The target is the arsenic resistance N-acetyltransferase ArsN2 from an unclassified Caballeronia.

Target sequence: MLICGAQSADLAQIKALLNENDLPTTDITAQHLGRFLVVRNPQDTIIACVGLERFSDGALLRSLVVAESDRHAGLGRTLLSEAEHAASIDGCTQIWLLTTTAPDFFQRRGYQPIDRSSVPDDVRKSREFSLLCPASATCLHKRLTVICLSERGSP

Starting nanobody, numbered sequentially rather than by an antibody scheme: QVQLVESGGGSVQAGGSLRLSCAASGQTFNIKVLGWFRQAPGKEREGVAALYLLNHKTYYADSVKGRFTVSLDNAKNTVYLQMNSLKPEDTALYYCAARESPSSIGIDPEDFDYWGQGTQVTVSA

Backbone model:
């Protein structure tokens, strides 16, 4: 299975998968899908996704989900790693996220709890941060290693 | 490890069309780019087209722009090269290739990690 960027036609399947897993969907539009990654099974069903929202200092990771029937072989870990990689290529130096149910999963992958007040203002005012996730959700943060781009980025 | 298997090659008259397929299998989650290359007899392997999986960005060699289209069927792990308005100069062994590294842009063969066996395309005048 390949991990690919989402396309606008994927919107309904992504929302269905998120709804089935009690994750917010009301702010997701076709324009948001430019920073979503998806995995499909051979039946052309989206079985996993993850999204990023880009801000000046980094990215907010959101909507990480794997269909219950396909939760095996580390697909969630692989998607998280791929989202971090995509963020690094896009020039992000850090990732924030909110989680109610999976803080141990992210902490094992280098995320650390932080106070929401230490998160940049533009990130804190996003719909995910300010409206969609409960105030009780744990805020986690990871500093990314800068990925060396091709020789195009050489001095 | 990743395995790439091309199909769809053959002989066609100039002006005709062919569609090449490349099925990817194995440890495919780390693939970032799927590309098409070609090598004519006595010439070096050259990049033809590439598809960046994370953002669907495409790259085409100037010699094929407007005639060739790369696309992906993600459900089948298969990348296609639609070749229209074929010319005798397009005659070559066509290779599918995959790259795990995001560190380069474009379609330099040295940057690709996995290669198929190739499929022959022959375009007669």

All structures and binding effects described here are computed predictions, not laboratory measurements.

## Mutant 1

Q: Binder Leu53 rests on target Leu2 and Cys4, with a backbone hydrogen bond to Gly5, and binder Pro102 lies against target His85. Does changing leucine 53 to valine and proline 102 to phenylalanine favour binding or disfavour it?

A: Disfavours it, in the prediction. No reliable pose emerges, so contacts cannot tell us why.

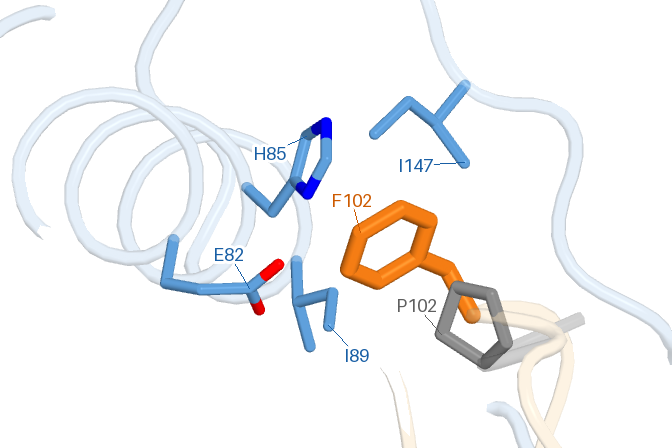
Proline 102 to phenylalanine near target His85 and Ile89, with the old side chain gray, the new one orange and target residues blue. These views use one predicted model apiece and draw its polar contacts as dashes; the text follows the consensus of the predictions, so the two can differ.

## Mutant 2

Q: Binder Phe29 nestles among target Met1, Ile3, Leu75 and Thr78, while binder Pro102 meets target His85. How would you rate phenylalanine 29 to lysine with proline 102 to serine?

A: Predicted to be harmful, and the binder's placement is uncertain. A charge in that largely hydrophobic patch may be costly, though neither substitution is tested alone.

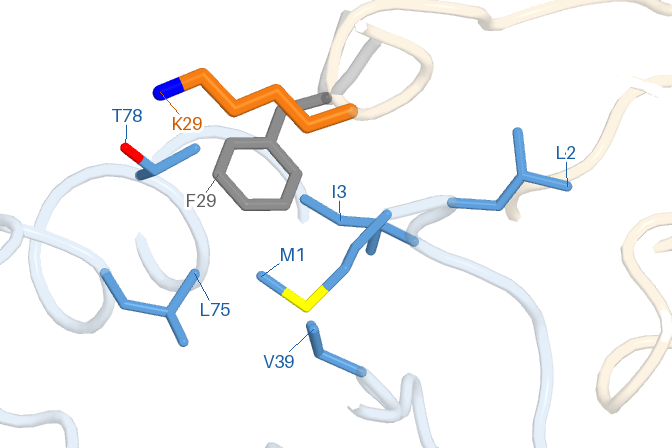
Phenylalanine 29 to lysine near target Met1, Ile3 and Leu75.

## Mutant 3

Q: Binder Ser104 only grazes target Ser150. Could you tell me whether serine 104 to isoleucine improves affinity?

A: No, predicted affinity drops. Without a trustworthy pose, the cause remains open.

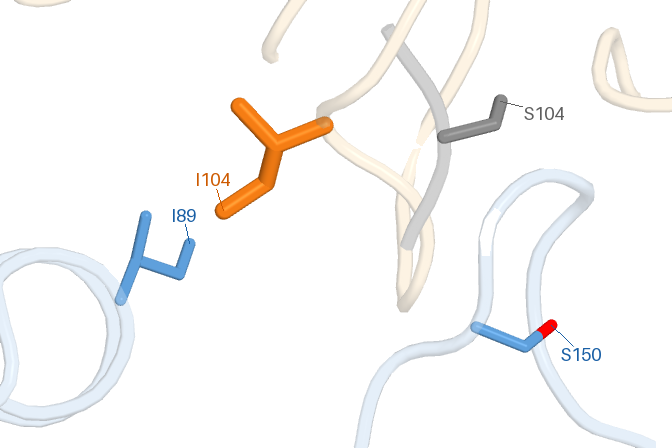
Serine 104 to isoleucine near target Ile89 and Ser150.

## Mutant 4

Q: Return to binder Leu53, against target Leu2, Cys4 and Gly5. Does leucine 53 to phenylalanine favour binding or disfavour it?

A: The prediction disfavours it and offers no dependable structure to explain why. The starting design remains the current lead.

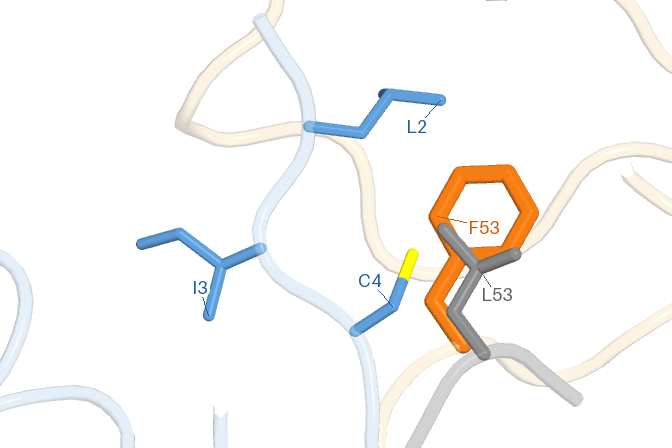
Leucine 53 to phenylalanine near target Leu2 and Cys4.

## Mutant 5

Q: Binder Ser104 and Ile105 brush target Ser150, the latter also target Arg152, while binder Asp108 has no lasting contact. How would you rate serine 104 to arginine, isoleucine 105 to valine and aspartate 108 to asparagine?

A: Predicted to be beneficial, so all three enter the current lead. None of the new residues holds the target consistently, leaving the gain unexplained.

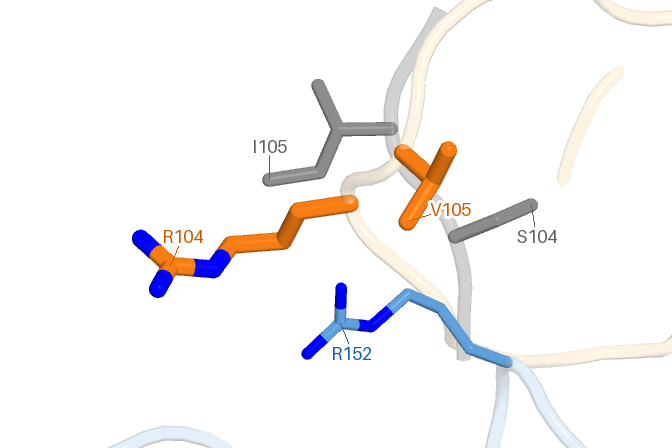
Serine 104 to arginine and isoleucine 105 to valine near target Arg152, with the old binder overlaid on the new pose.

## Mutant 6

Q: Binder Leu34 skims target Leu2, binder Leu54 sits on target Leu37 and Ala86, and binder Ser101 has no regular partner. Would leucine 34 to asparagine, leucine 54 to phenylalanine and serine 101 to threonine improve affinity?

A: No, computed affinity drops sharply. The pose is unreliable, and we cannot single out a culprit.

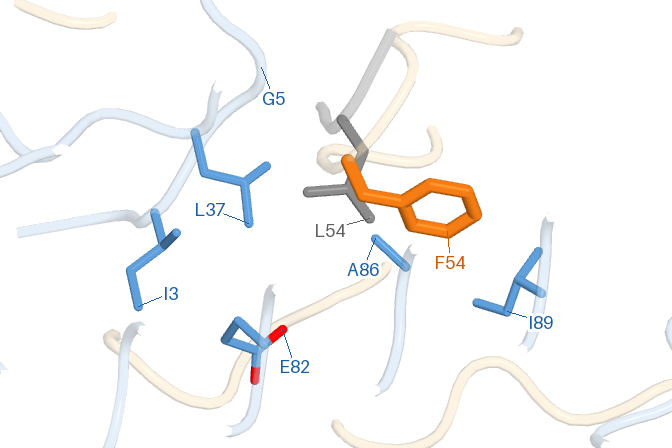
Leucine 54 to phenylalanine near target Leu37 and Ala86.

## Mutant 7

Q: Binder Ser101 remains unengaged, and binder Pro102 now leans on target His85 and Ile89. Does serine 101 to asparagine with proline 102 to glycine favour binding or disfavour it?

A: Neither, the model suggests, and the current lead stands. Binder Asn101 finds no partner and Gly102 only brushes the proline's neighbours, so that packing seems dispensable here.

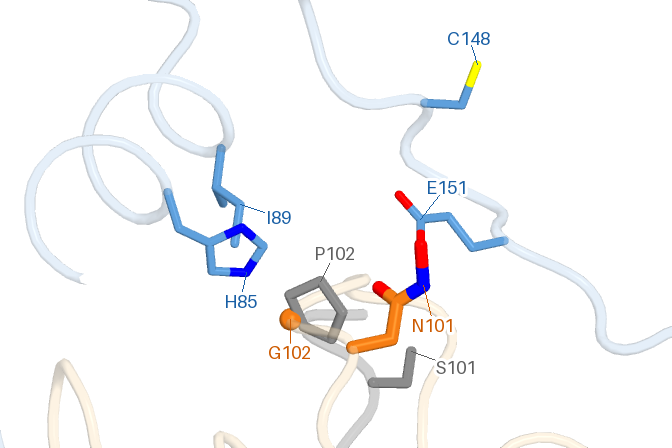
Proline 102 to glycine and serine 101 to asparagine near target His85 and Ile89.

## Mutant 8

Q: Binder Phe29 still contacts target Met1, Ile3, Leu75 and Thr78. How would you rate phenylalanine 29 to leucine?

A: Highly beneficial, by prediction, and it joins the current lead. Leucine keeps target Met1, Ile3 and Leu75 but not Thr78. Binder Asn77 also releases target Leu2, and binder Pro102 releases target Ile89. Added contact therefore cannot explain the gain; perhaps a smaller, more flexible hydrophobic side chain fits better than a ring.

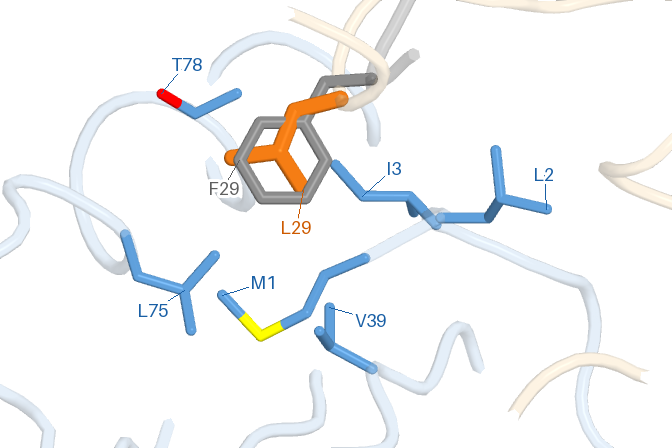
Phenylalanine 29 to leucine near target Met1, Ile3 and Leu75.

## Mutant 9

Q: Binder Lys32 forms a salt bridge with target Glu82 and touches His85. Binder Leu53 covers target Leu2 and Cys4, binder His56 covers target Gly5 and Gln7, and both hydrogen-bond to that glycine's backbone. Would lysine 32 to asparagine, leucine 53 to phenylalanine and histidine 56 to tyrosine improve affinity?

A: No, modelled affinity drops. The pose shifts, though both new aromatic residues keep their predecessors' contacts. Binder Asn32 offers target Glu82 only a hydrogen bond, so the lost charge pairing may contribute.

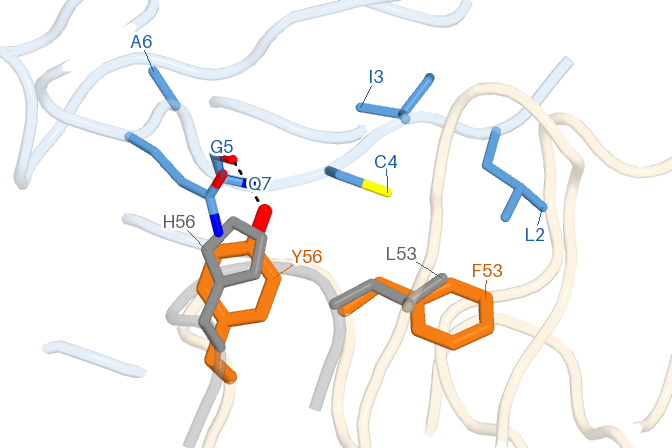
Leucine 53 to phenylalanine and histidine 56 to tyrosine near target Leu2, Cys4, Gly5 and Gln7.

## Mutant 10

Q: Neither Arg99 nor Ser103, in the binder's CDR3 loop, keeps hold of the target. Does arginine 99 to aspartate with serine 103 to asparagine favour binding or disfavour it?

A: Strongly favours it, the model says, and both enter the current lead. The pose moves, and binder Asn103 bonds backbone to backbone with target Ser150. Binder Tyr52 gains target Leu149, and binder Lys57 and Tyr59 engage target Glu151, while binder Pro102 stops packing against target His85. Recruiting the target's C-terminal tail probably explains the gain. Binder Asp99 has no stable contact, but either substitution could reshape the loop.

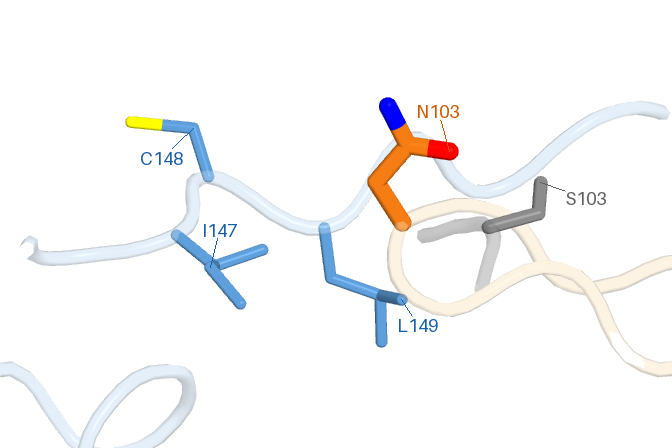
Serine 103 to asparagine near target Ile147, Cys148 and Leu149, with the old binder overlaid on the new pose.

## Mutant 11

Q: Binder Thr28 hydrogen-bonds to the backbone of target Met1. How would you rate threonine 28 to lysine?

A: Predicted to be very harmful. Lysine lies along target Met1 and Leu2 without that bond, and binder Tyr52, Leu54 and Lys65 lose contacts elsewhere. The short hydroxyl side chain may be an anchor that packing cannot replace.

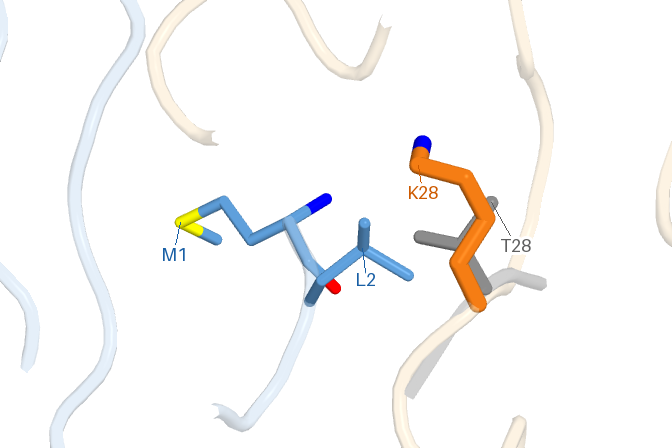
Threonine 28 to lysine near target Met1 and Leu2.

## Mutant 12

Q: Binder Ile107 pairs its backbone with that of target Arg152 and touches target Gly153. Could you tell me whether isoleucine 107 to proline improves affinity?

A: No, expected affinity falls steeply. Proline keeps neither contact, and binder Lys57 and Tyr59 lose their bonds to target Glu151. Lacking an amide hydrogen and constrained by its ring, proline probably disrupts the backbone pairing.

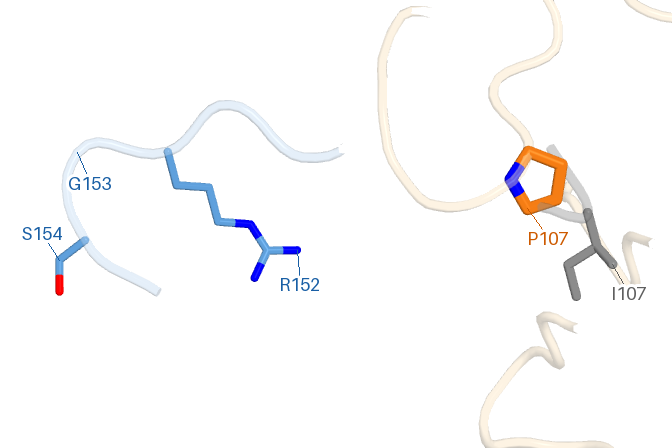
Isoleucine 107 to proline near target Arg152 and Gly153.

## Mutant 13

Q: Binder Thr28 bonds to target Met1; binder Leu54 meets target Leu37 and Ala86 and bonds to the Gly5 backbone; binder Thr58 grazes target Pro155. Do threonine 28 to valine, leucine 54 to tyrosine and threonine 58 to methionine favour binding or disfavour it?

A: They heavily disfavour predicted binding. Valine touches target Met1 and Leu2 without the bond, tyrosine trades target Gly5 and Leu37 for Ile89, and methionine has no firm contact. The missing hydroxyl at binder position 28 is again a suspect, though not isolated here.

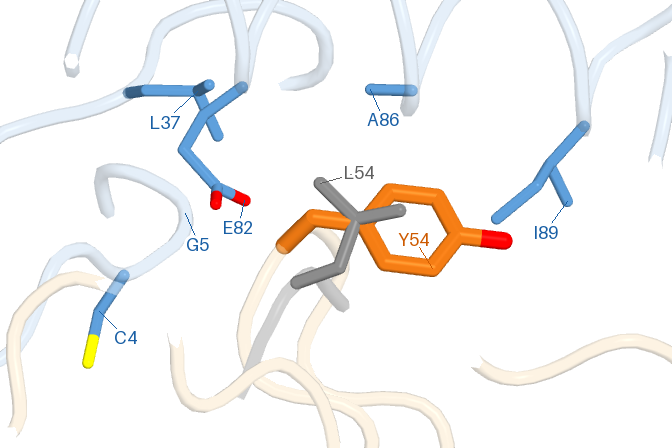
Leucine 54 to tyrosine near target Leu37, Ala86 and Ile89.

## Mutant 14

Q: Binder Lys32 pairs with target Glu82 and rests against His85 on the same helix. How would you rate lysine 32 to isoleucine?

A: Very harmful, as computed. Isoleucine retains target His85 but loses the salt bridge, and binder Tyr52 and Lys57 let go of the tail. As the asparagine substitution hinted, positive charge seems important here.

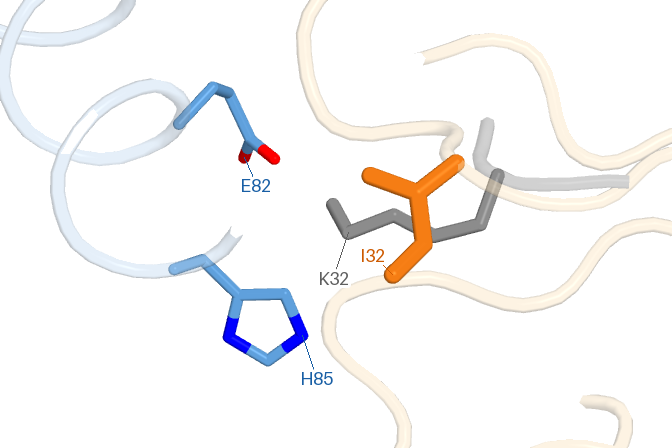
Lysine 32 to isoleucine near target Glu82 and His85.

## Mutant 15

Q: The backbone of binder Pro102 bonds to target His85. Binder Val105 lies against target Leu149 and Glu151, pairing its backbone with target Ser150 and Arg152. Would proline 102 to glycine with valine 105 to proline improve affinity?

A: No, predicted affinity drops. Glycine merely skims target His85 and Ile89, and the new proline disengages. Since glycine was tolerated earlier, albeit in another pose, broken backbone pairing is the likelier cause.

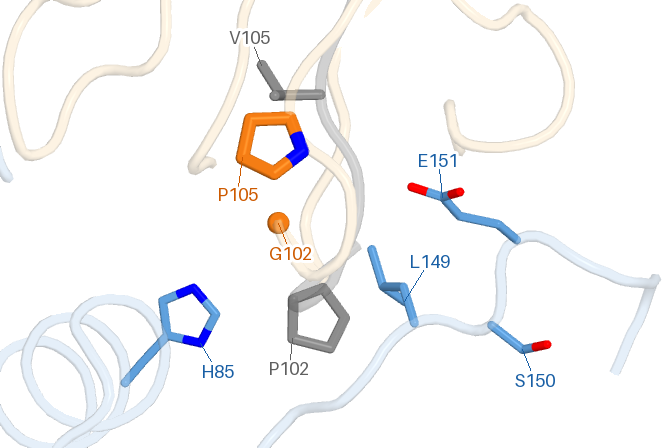
Valine 105 to proline and proline 102 to glycine near target His85, Leu149, Ser150 and Glu151.

## Mutant 16

Q: Binder Leu29 now touches target Met1, Ile3, Leu75 and Thr78, and binder Leu54 meets target Gly5, Leu37 and Ala86. Does leucine 29 to tryptophan with leucine 54 to isoleucine favour binding or disfavour it?

A: Greatly disfavours it, in the model. Tryptophan bonds to target Met1 and reaches Ala73 and Gly74 but leaves Ile3, perhaps being too bulky to sit as leucine does. Isoleucine loses the backbone bond to target Gly5, which could also matter.

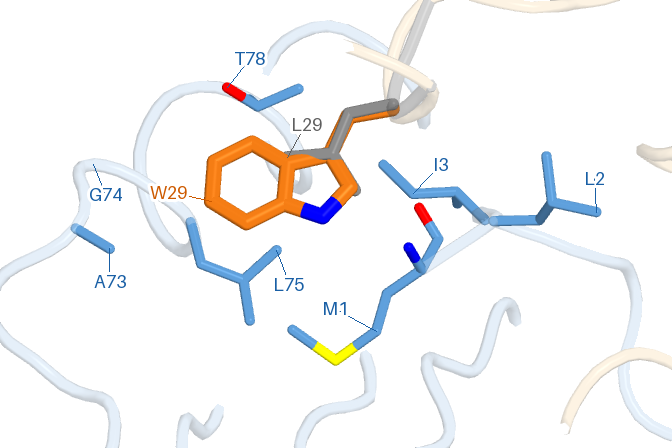
Leucine 29 to tryptophan near target Met1, Ile3, Ala73 and Gly74.

## Mutant 17

Q: Binder Leu53 contacts target Leu2, Cys4 and Gly5, binder Tyr59 hydrogen-bonds to target Glu151, and binder Gly106 brushes target Arg152. How would you rate leucine 53 to isoleucine, tyrosine 59 to asparagine and glycine 106 to phenylalanine?

A: Expected to be very harmful. Isoleucine preserves the old contacts and phenylalanine reaches target Ser154, but asparagine misses target Glu151 and binder Lys57 loses its salt bridge there. A loosened tail is a plausible cause.

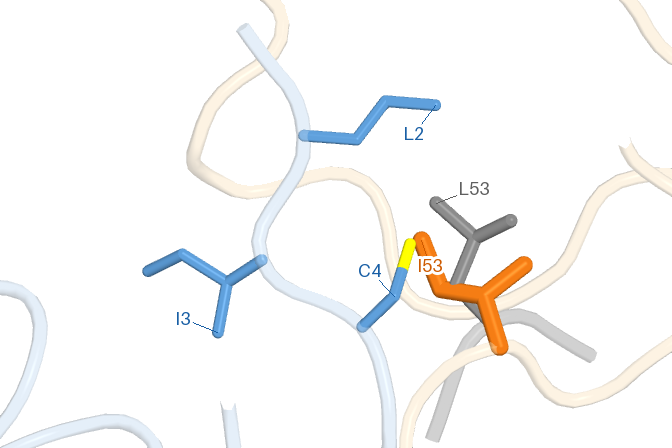
Leucine 53 to isoleucine near target Leu2 and Cys4.

## Mutant 18

Q: Binder Tyr59 bonds to and rests on target Glu151, and binder Asp111 forms a salt bridge with target Arg152. Could you tell me whether tyrosine 59 to leucine with aspartate 111 to leucine improves affinity?

A: No, modelled affinity drops greatly. Binder Leu59 loses contact, and binder Leu111 just grazes target Ser150. The tail's charged residues apparently need polar partners, though the two effects cannot be separated.

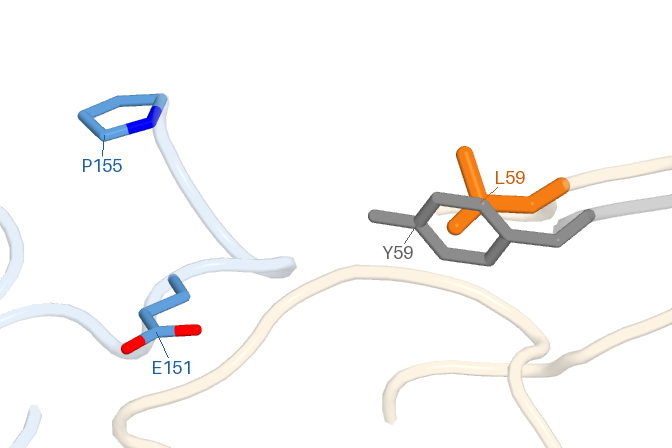
Tyrosine 59 to leucine near target Glu151 and Pro155.

## What this target wants

The best design is mutant 10, predicted to bind far better than the start. It carries phenylalanine 29 to leucine, arginine 99 to aspartate, serine 103 to asparagine, serine 104 to arginine, isoleucine 105 to valine and aspartate 108 to asparagine.

Its sequence: QVQLVESGGGSVQAGGSLRLSCAASGQTLNIKVLGWFRQAPGKEREGVAALYLLNHKTYYADSVKGRFTVSLDNAKNTVYLQMNSLKPEDTALYYCAADESPNRVGINPEDFDYWGQGTQVTVSA

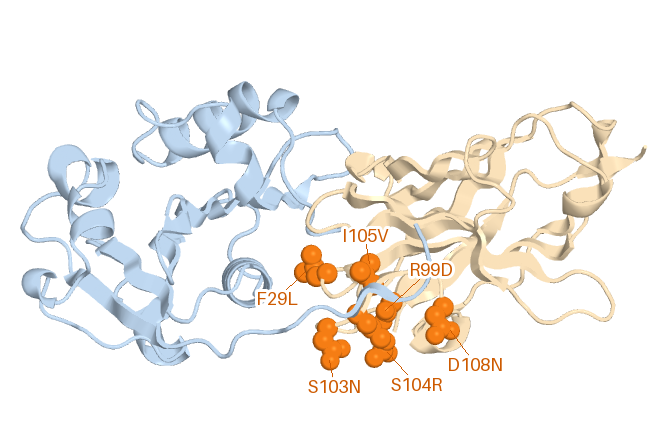
The final complex, with the target pale blue, the binder pale orange and side chains that differ from the start as orange spheres.

Around the target's N-terminus and neighbouring helix, the predictions favour a hydrogen-bonding threonine at binder position 28, a medium-sized hydrophobic leucine at 29, and a positive lysine at 32 facing target Glu82. They also favour keeping binder Leu53 and Leu54 against hydrophobic surface, although most evidence there comes from combined substitutions.

At the target's tail, they favour backbone pairing through binder Asn103, Val105 and Ile107, supported by binder Lys57 and Tyr59 at target Glu151 and binder Asp111 at target Arg152. They argue against proline at binder positions 105 and 107, charge or aromatic bulk at 29, and replacing polar anchors with hydrophobic side chains.